Designing a minibinder against a Streptomycetaceae NUDIX domain-containing protein

The target, a NUDIX domain-containing protein or one domain of it: MTTPQREAARVIVMDDADRILLLRYDENGGFWATPGGSLDLGEDHDTAARRELREELGVDDVEMGPQLAERSQVHHVGGRPAHQVERYYLARIDPAAVDPARATQPDGIGVRRWWTLDELRATDQTVYPVGLASLITDVLAHGVPQRPVVLAG

The starting binder, 66 residues long: MKRLSPKEFIKELEKKIKENPDLTIYDIQQMKNRYQKEQLGPEGTKKEYSEFRYLHKKLMYRLMGQ

A model of the two together, with the target as the first chain:
């Protein structure tokens, strides 16, 4: 039995110019990550994903697309393993619909940035998930995978 | 019963983790769940819940390295 101790829902938010919206976090020397977070007790992934978009971006009524990928990691906390599985969904969102004033965490939301795929490929900044640009490049070229891609990191 | 703000709770949780290196991710998650249920509760505002989730997420990033 390998039930993860933590589950998360993440959303790869893209606009109609194929830019990807990422959020900045200062922890661990700084990194960018997709919107999303851990499920609350009893919550399913779709509900968590929508809640996170509402809280972080101020966006409601998202047409949630398919799960593109899964990221499975074992972290160590206090010297003990902690298994986390994240599911990554695709959502197309107009940048004009992102409304920080409607987000329920406006004081807690750090820097947001729309990244082009070229910028993601060229950046020396830390971006999670690893392989994000390659994943989306493949989706644009070949369509949504029949089975979610397993990301390395 | 003392009601901690999200910031106060996270500060206390960080202190407990530092003082108790044997705490597991499961223990930390149970403390989070108890805080949400017992201190924020049904009278907690959307803003309080969202702030708590944000602060807790940042703590987990520090502990787990993302």
């Amino acid at each position: 039995m390998t039930t993860p101790q933590r589950e998360a829902a993440r959303v790869i938010v893209m606009d109609d110019a194929d830019r990807i919206l990422l959020l900045r976090y200062d922890e661990n020397g700084g990194f960018w990550a997709t919107p999303g977070g851990s499920l609350d007790l009893g919550e399913d992934h779709d509900t968590a994903a929508r809640r996170e978009l509402r809280e972080e971006l101020g966006v409601d009524d998202v047409e949630m697309g398919p799960q593109l990928a899964e990221r499975s990691q074992v972290h160590h906390v206090g010297g003990r393993p902690a298994h986390q599985v994240e599911r990554y969904y695709l959502a197309r969102i107009d940048p004009a619909a992102v409304d920080p004033a409607r987000a329920t965490q406006p004081d807690g939301i750090g820097v947001r940035r729309w990244w082009t795929l070229d910028e993601l490929r060229a950046t020396d900044q830390t971006v999670y998930p690893v392989g994000l640009a390659s994943l989306i490049t493949d989706v644009l070229a070949h369509g949504v995978p029949q089975r979610p891609v397993v990301l390395a990191g | 019963m003392k009601r901690l703000s999200p910031k106060e709770f996270i500060k206390e949780l960080e202190k407990k983790i530092k003082e108790n290196p044997d705490l597991t991710i499961y223990d930390i998650q149970q403390m989070k769940n108890r805080y949400q249920k017992e201190q924020l509760g049904p009278e907690g505002t959307k803003k309080e819940y969202s702030e708590f989730r944000y602060l807790h997420k940042k703590l987990m990033y520090r502990l787990m390295g993302q």

The site is rich in acidic residues. Binder helix 3 sets positive side chains against target E27, D40, E52, E55 and E56, and lays Y61 against target Y25 and F31. The start of binder helix 2 meets target R6, V77 and A82.

All structures and binding outcomes here are predictions from computed models, not measurements. Each mutant is made from the best design so far, called the template.

Q: Binder S50 hydrogen-bonds to target E55 and T104, and M64 rests on target H75. What does S50K/M64L do?

A: Predicted binding is about the same, and the template stays. K50 trades the serine's hydrogen bonds for one to the backbone of target A101, while L64 keeps target H75 and adds R6. Gains and losses may cancel.

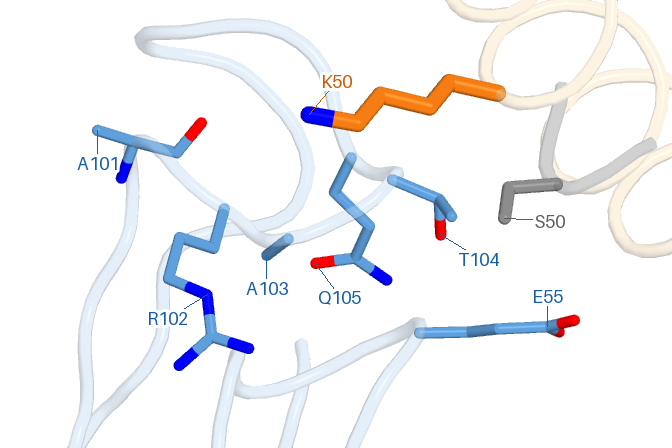
S50K near target E55, A101 and T104, with the old side chain gray, the new one orange and target residues blue. Each close-up shows one of several predicted models, with close polar atoms joined by dashes; the discussion ignores those that don't recur across predictions.

Q: In helix 3, K57 forms salt bridges with target E52 and E56 and bonds to the G36 backbone, while binder K58 pairs with target E27. How does K57A/K58Y fare?

A: Predicted binding is far weaker, and the mutant cannot be placed reliably on the target. Removing two positive charges from this acidic site is the likely cause, though their shares cannot be separated.

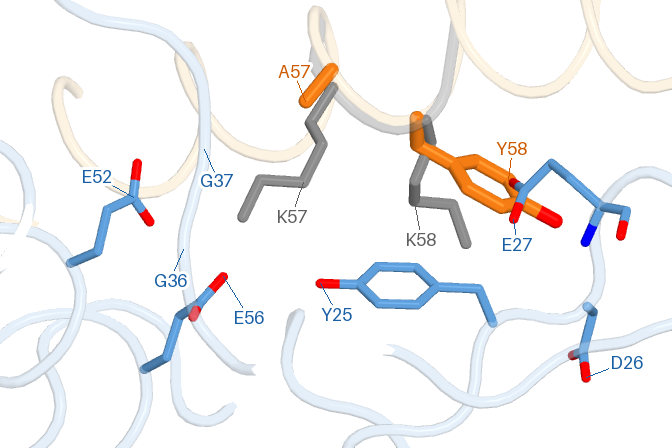
K57A/K58Y laid onto the template's pose, near target E27, G36, E52 and E56.

Q: In helix 2, Q29 grazes target Q5 and R6, and Q36 grazes target D40. What happens when both change, along with the lysine paired with target E27, in Q29G/Q36L/K58R?

A: The combination is predicted to impair binding. R58 keeps the salt bridge and adds target Y25, but G29 and L36 make no lasting contact. The cost may lie in helix 2, which loses two polar side chains and gains a flexible glycine.

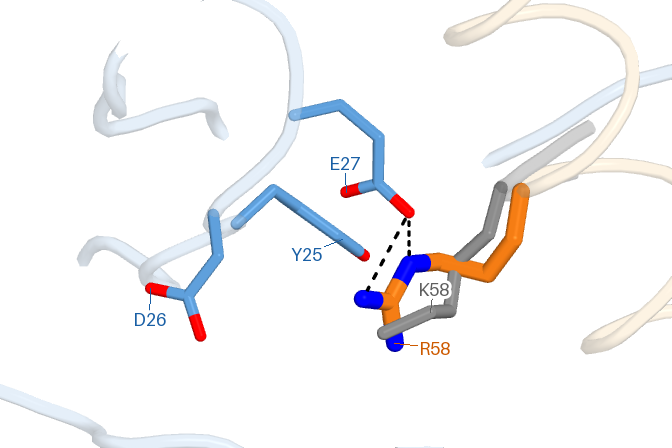
K58R beside target Y25 and E27.

Q: Binder R53 bridges target D40 and E55, though it lies close to the target's positive R51. Binder M64 rests on target H75. What follows from R53Y/M64I?

A: Predicted binding is weaker. Y53 lies against target R51 and E55 without salt bridges, and I64 adds target V77. The lost charge pairs probably outweigh any relief from repulsion.

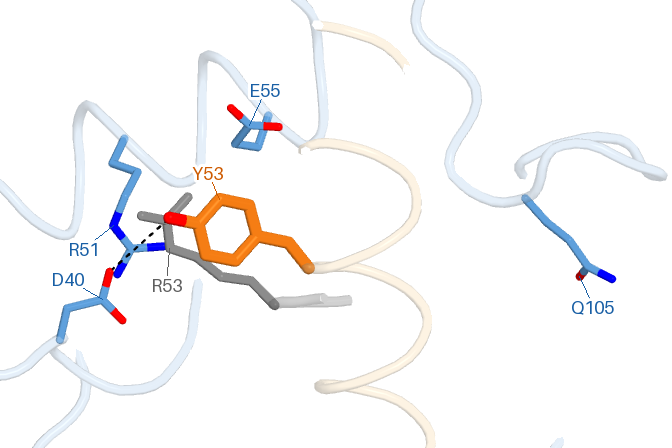
R53Y among target D40, R51 and E55.

Q: Binder I17, in helix 1, has no lasting target contact. I25 touches target R6, V77 and A82, and Y54 lies on target Q105 and G108. What about I17V/I25V/Y54R?

A: Predicted binding is stronger, and this mutant becomes the template. V17 brushes target V77, V25 loses it, and R54 keeps the tyrosine's partners. The binder loop at P21, D22 and T24 gains contacts with target G79, R80 and A82, so better loop seating may explain the gain.

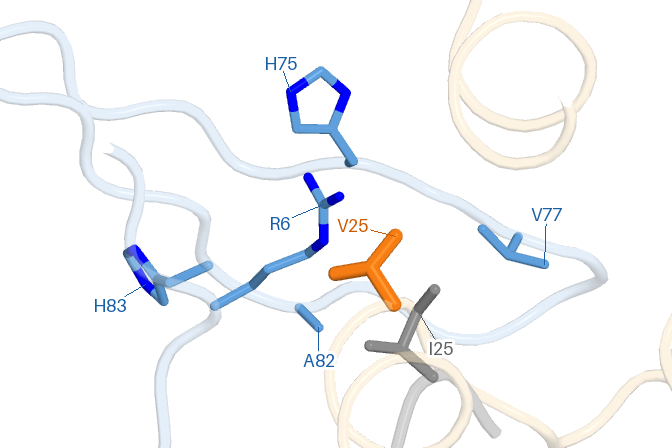
I25V near target R6, V77 and A82.

Q: Binder loop residue T24 now rests on target R80 and A82, and R54 on target Q105 and G108. What does T24N/R54Y do?

A: It is predicted to improve binding, and both mutations are carried forward. N24 hydrogen-bonds to the target backbone at P81, Y54 does so at G108, and binder D27 gains a salt bridge with target R80. Any of these polar links could contribute.

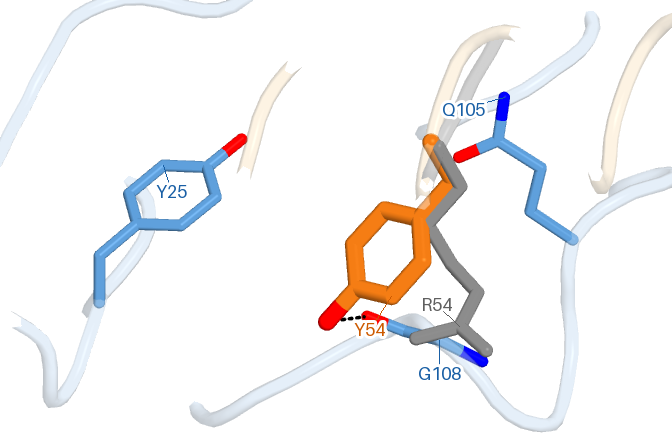
R54Y beside target Q105 and G108.

Q: Binder V17 only brushes target V77, while R53 still bridges target D40 and E55. How does V17T/R53I compare?

A: Predicted binding is far weaker. T17 has no lasting contact, and I53 merely touches target E55. Both of the arginine's salt bridges vanish, as does the one from binder D27 to target R80. As with tyrosine earlier, an uncharged residue at 53 seems a poor match.

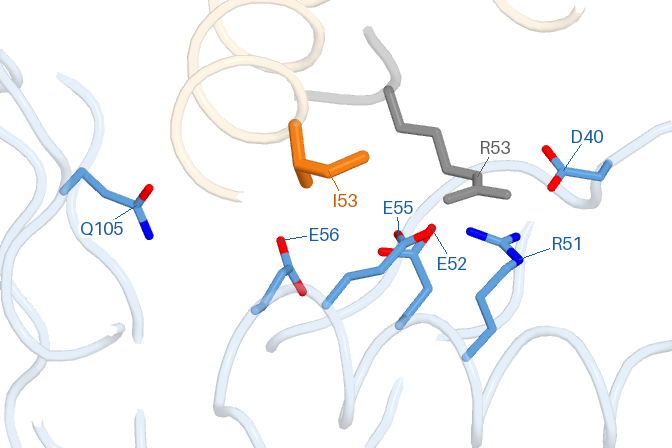
R53I among target D40, R51 and E55.

Q: Binder L23 skims the target loop at V77, G78 and R80, and V25 sits on target H75 and A82. What comes of L23R/V25Q?

A: The pair is predicted to impair binding greatly. R23 gains no partner, Q25 touches target R6 and A82, and the binder's D27 and Q29 lose bonds to target R80 and S38. A polar glutamine may fit this partly nonpolar patch badly and shift helix 2.

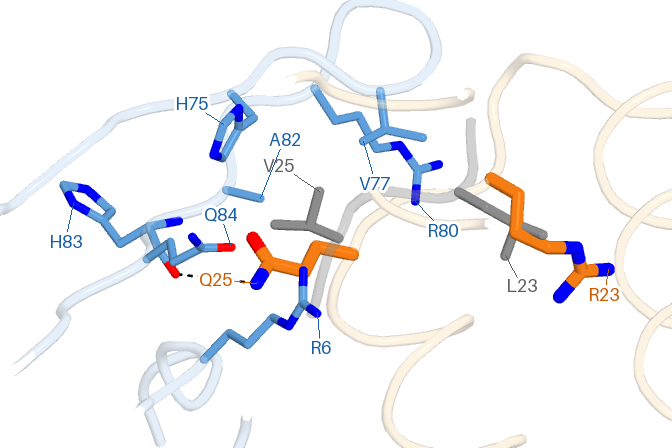
L23R/V25Q near target R6, H75, V77 and A82.

Q: In helix 3, M60 lies against target R6, and R62 against target E27. What is the effect of M60E/R62K?

A: Predicted binding is much weaker, even though E60 forms a salt bridge with target R6. K62 hardly reaches target E27 and N28, and binder Q29 loses its hydrogen bonds to target R6 and S38. The new acid may compete for R6, or be unwelcome in so acidic a site.

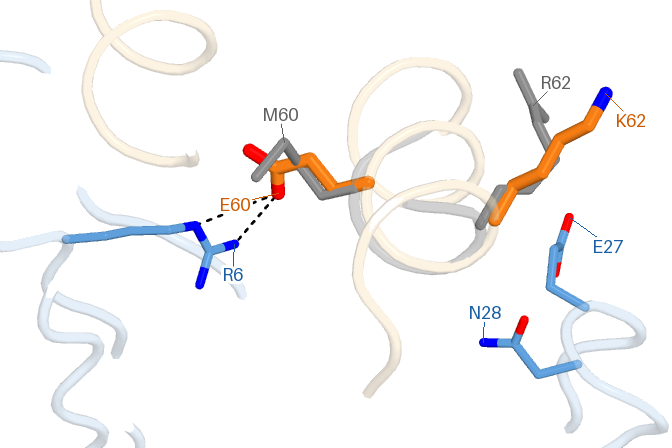
M60E/R62K near target R6, E27 and N28.

Q: Binder D27 pairs with target R80, and the terminal Q66 bonds to target R71 while touching H75 and Y128. How does D27G/Q66A fare?

A: It is predicted to impair binding sharply. A66 still reaches target Y128, adds F31 and bonds to R71 through its backbone, but G27 has no partner. The lost salt bridge, perhaps with a looser helix 2, is the likelier cause.

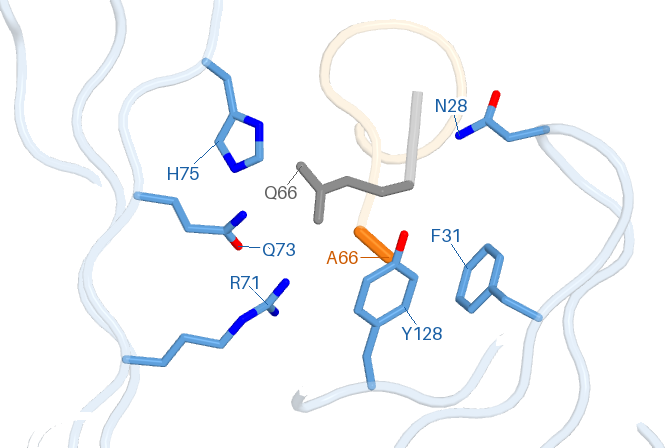
Q66A near target F31, R71 and Y128.

Q: Binder Y26 covers target P4 and Q5, next to the salt bridge from D27 to target R80. What does Y26F/D27H do?

A: Predicted binding is far weaker. F26 keeps only target Q5, and H27 makes no lasting contact. This again suggests that target R80 favors an acidic partner, although position 27 has not changed alone.

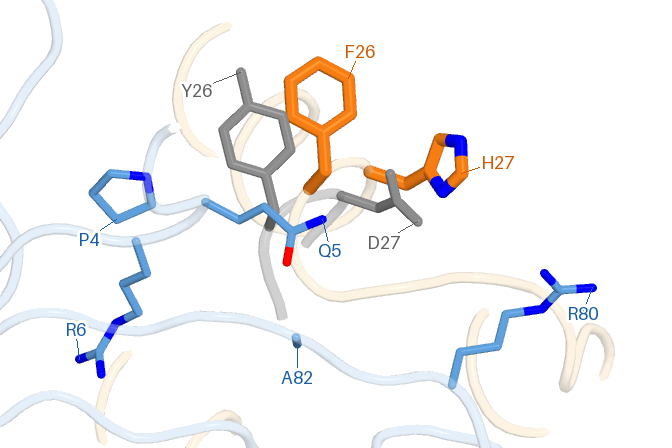
Y26F/D27H near target P4, Q5 and R80.

Q: Along helix 2, I28 grazes target V77, N33 touches target L41, and Q36 hydrogen-bonds to target D40. What happens with I28T/N33H/Q36N?

A: The trio is predicted to impair binding greatly. T28 gains a hydrogen bond to target S38, but H33 and N36 lose their contacts, and binder V25 leaves target H75 and A82. One new bond apparently cannot repay losses all along the helix.

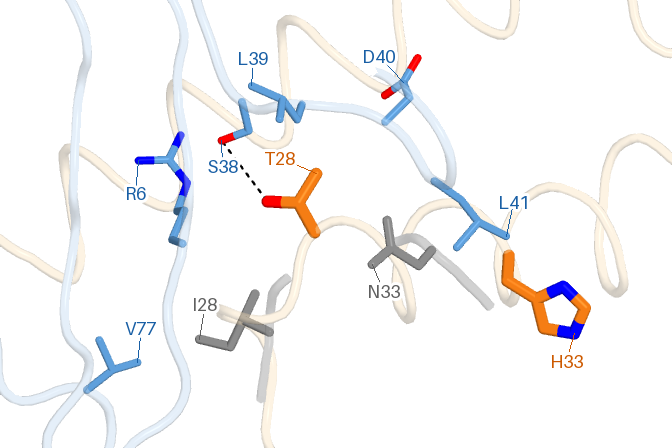
I28T and N33H near target S38, L41 and V77.

Q: Binder N24 bonds to the backbone of target P81, K57 bridges target E52 and E56, and R62 touches target E27. What about N24Q/K57E/R62Q?

A: Predicted binding is much weaker. E57 turns to target R6 and S38, Q24 touches target R80 but lacks the backbone bond, and Q62 keeps target E27. Reversing the charge beside two glutamates is probably the largest cost.

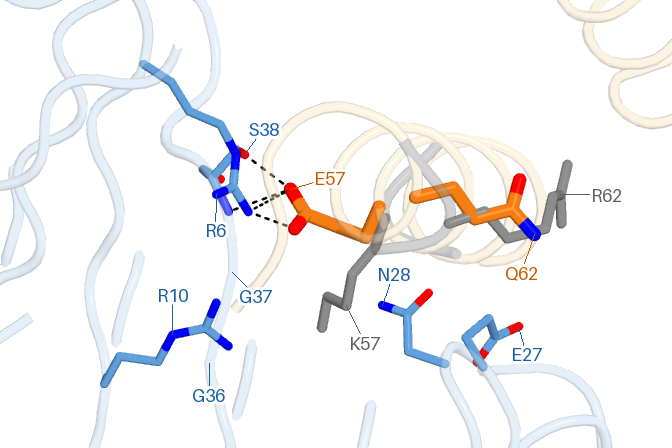
K57E and R62Q near target R6, E27 and S38.

Q: Binder N24 and Y54 hydrogen-bond to the target backbone at P81 and G108, respectively. How does N24H/Y54R compare?

A: It is predicted to impair binding severely. H24 keeps its backbone bond, R54 does not, and binder D27 loses target R80. Since R54 was part of an earlier gain, the bulkier histidine may be unsettling the loop, but the two effects are not separated.

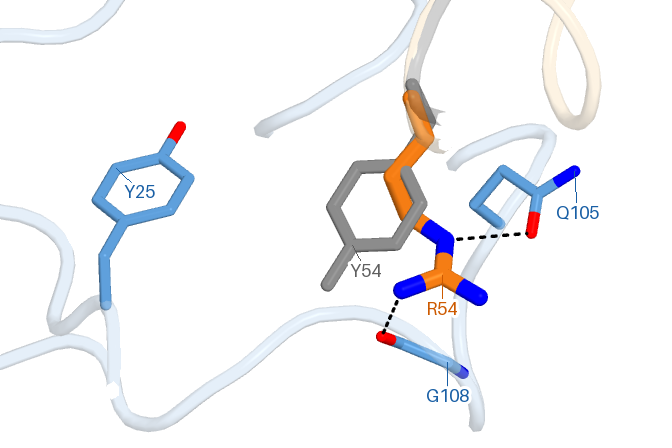
Y54R beside target Q105 and G108.

Q: Binder V25 sits on target H75 and A82, and K58 pairs with target E27. What comes of V25I/K58R?

A: Predicted binding is stronger, and this mutant becomes the template. I25 adds target R6, V77 and Q84, while R58 keeps the salt bridge and adds target Y25. Fuller packing is the likely reason. An earlier gain removed I25 and an earlier loss included R58, so a group's outcome need not hold for each member.

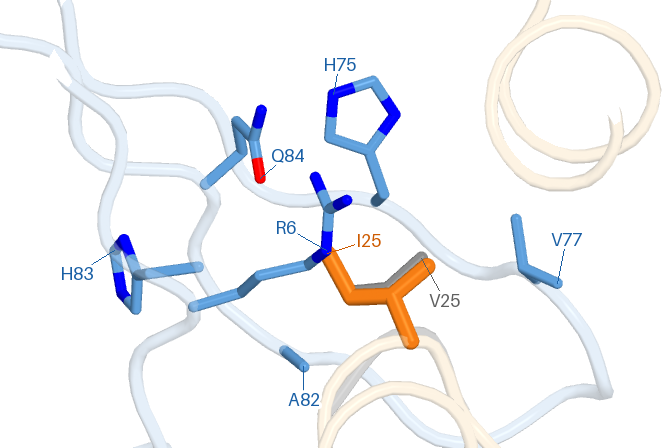
V25I among target R6, H75, V77, A82 and Q84.

Q: The backbone of binder D22 bonds to target R80, and K32 pairs with target D40. What does D22E/K32R do?

A: Predicted binding is essentially unchanged, so the template stays. E22 only skims the target loop from G78 to R80, and R32 keeps the salt bridge. Either positive side chain appears to serve at 32.

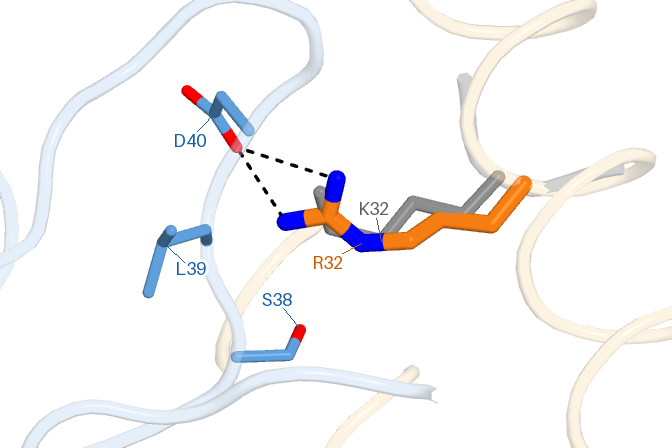
K32R beside target S38 and D40.

Q: Binder Q36 hydrogen-bonds to target D40, while E43, in a binder loop, has no lasting target contact. How does Q36L/E43S fare?

A: The pair is predicted to impair binding. L36 only grazes target D40, and its side chain cannot donate a hydrogen bond. That loss is the simplest explanation, though S43 could affect the binder's own fold.

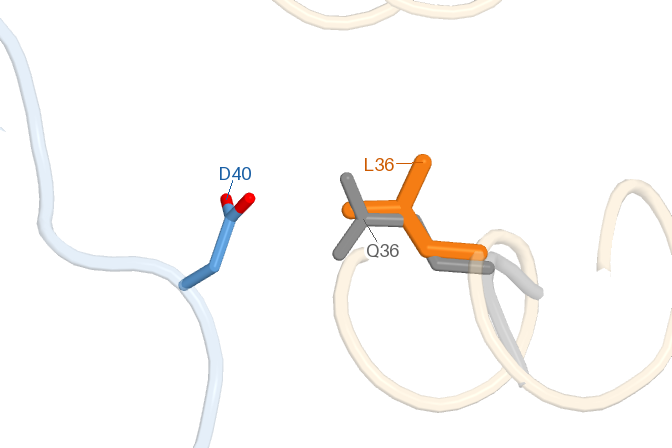
Q36L beside target D40.

Q: With binder Q36 bonded to target D40 and M60 lying on target R6, what follows from Q36N/M60H?

A: Predicted binding is weaker. H60 keeps target R6 and adds a hydrogen bond to Q84, but N36 hardly reaches target D40. Asparagine has glutamine's amide on a shorter arm, so reach probably matters here.

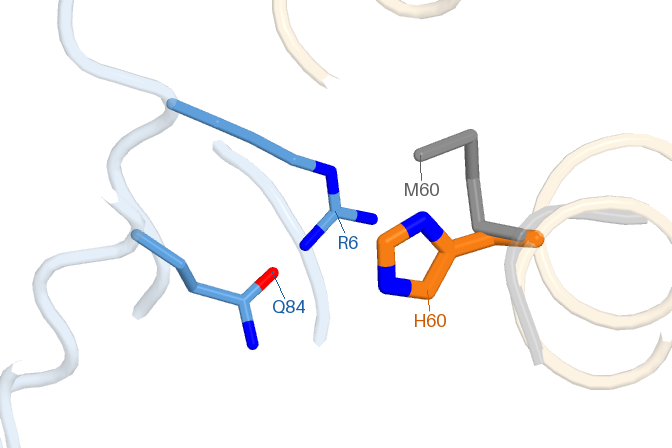
M60H near target R6 and Q84.

The best design overall is the template made by V25I/K58R: MKRLSPKEFIKELEKKVKENPDLNIYDIQQMKNRYQKEQLGPEGTKKEYSEFRYLHKRLMYRLMGQ

It differs from the start by I17V/T24N/K58R, since positions 25 and 54 return to their original residues. Its predicted binding is far stronger than the starting binder's, and its interface is modelled with confidence.

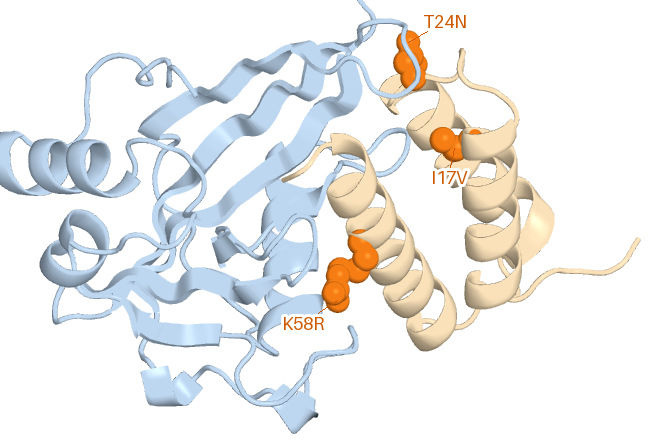
The final complex, with the target pale blue, the binder pale orange and the I17V/T24N/K58R side chains as orange spheres.

Because the mutations come in groups, lessons about single positions remain inferences. The predictions favor a positive face on binder helix 3: arginine at 53 for target D40 and E55, lysine at 57 for target E52 and E56, and arginine or lysine at 58 for target E27. Around these charges, binder Y54, M60, Y61 and M64 supply aromatic and nonpolar packing.

In and just before helix 2, the predictions favor asparagine at 24 for the target P81 backbone, a branched nonpolar residue at 25 for the patch around target A82, and aspartate at 27 for target R80. Further along, they favor glutamine at 29 for target R6 and S38, with a positive residue at 32 and glutamine at 36 for target D40.

They disfavor removing or reversing the paired charges, adding an acid at 60, making 25 polar, putting glycine in helix 2, and shortening or removing the amide arm at 36. In these models, a new contact seldom pays when established ones are lost along the way.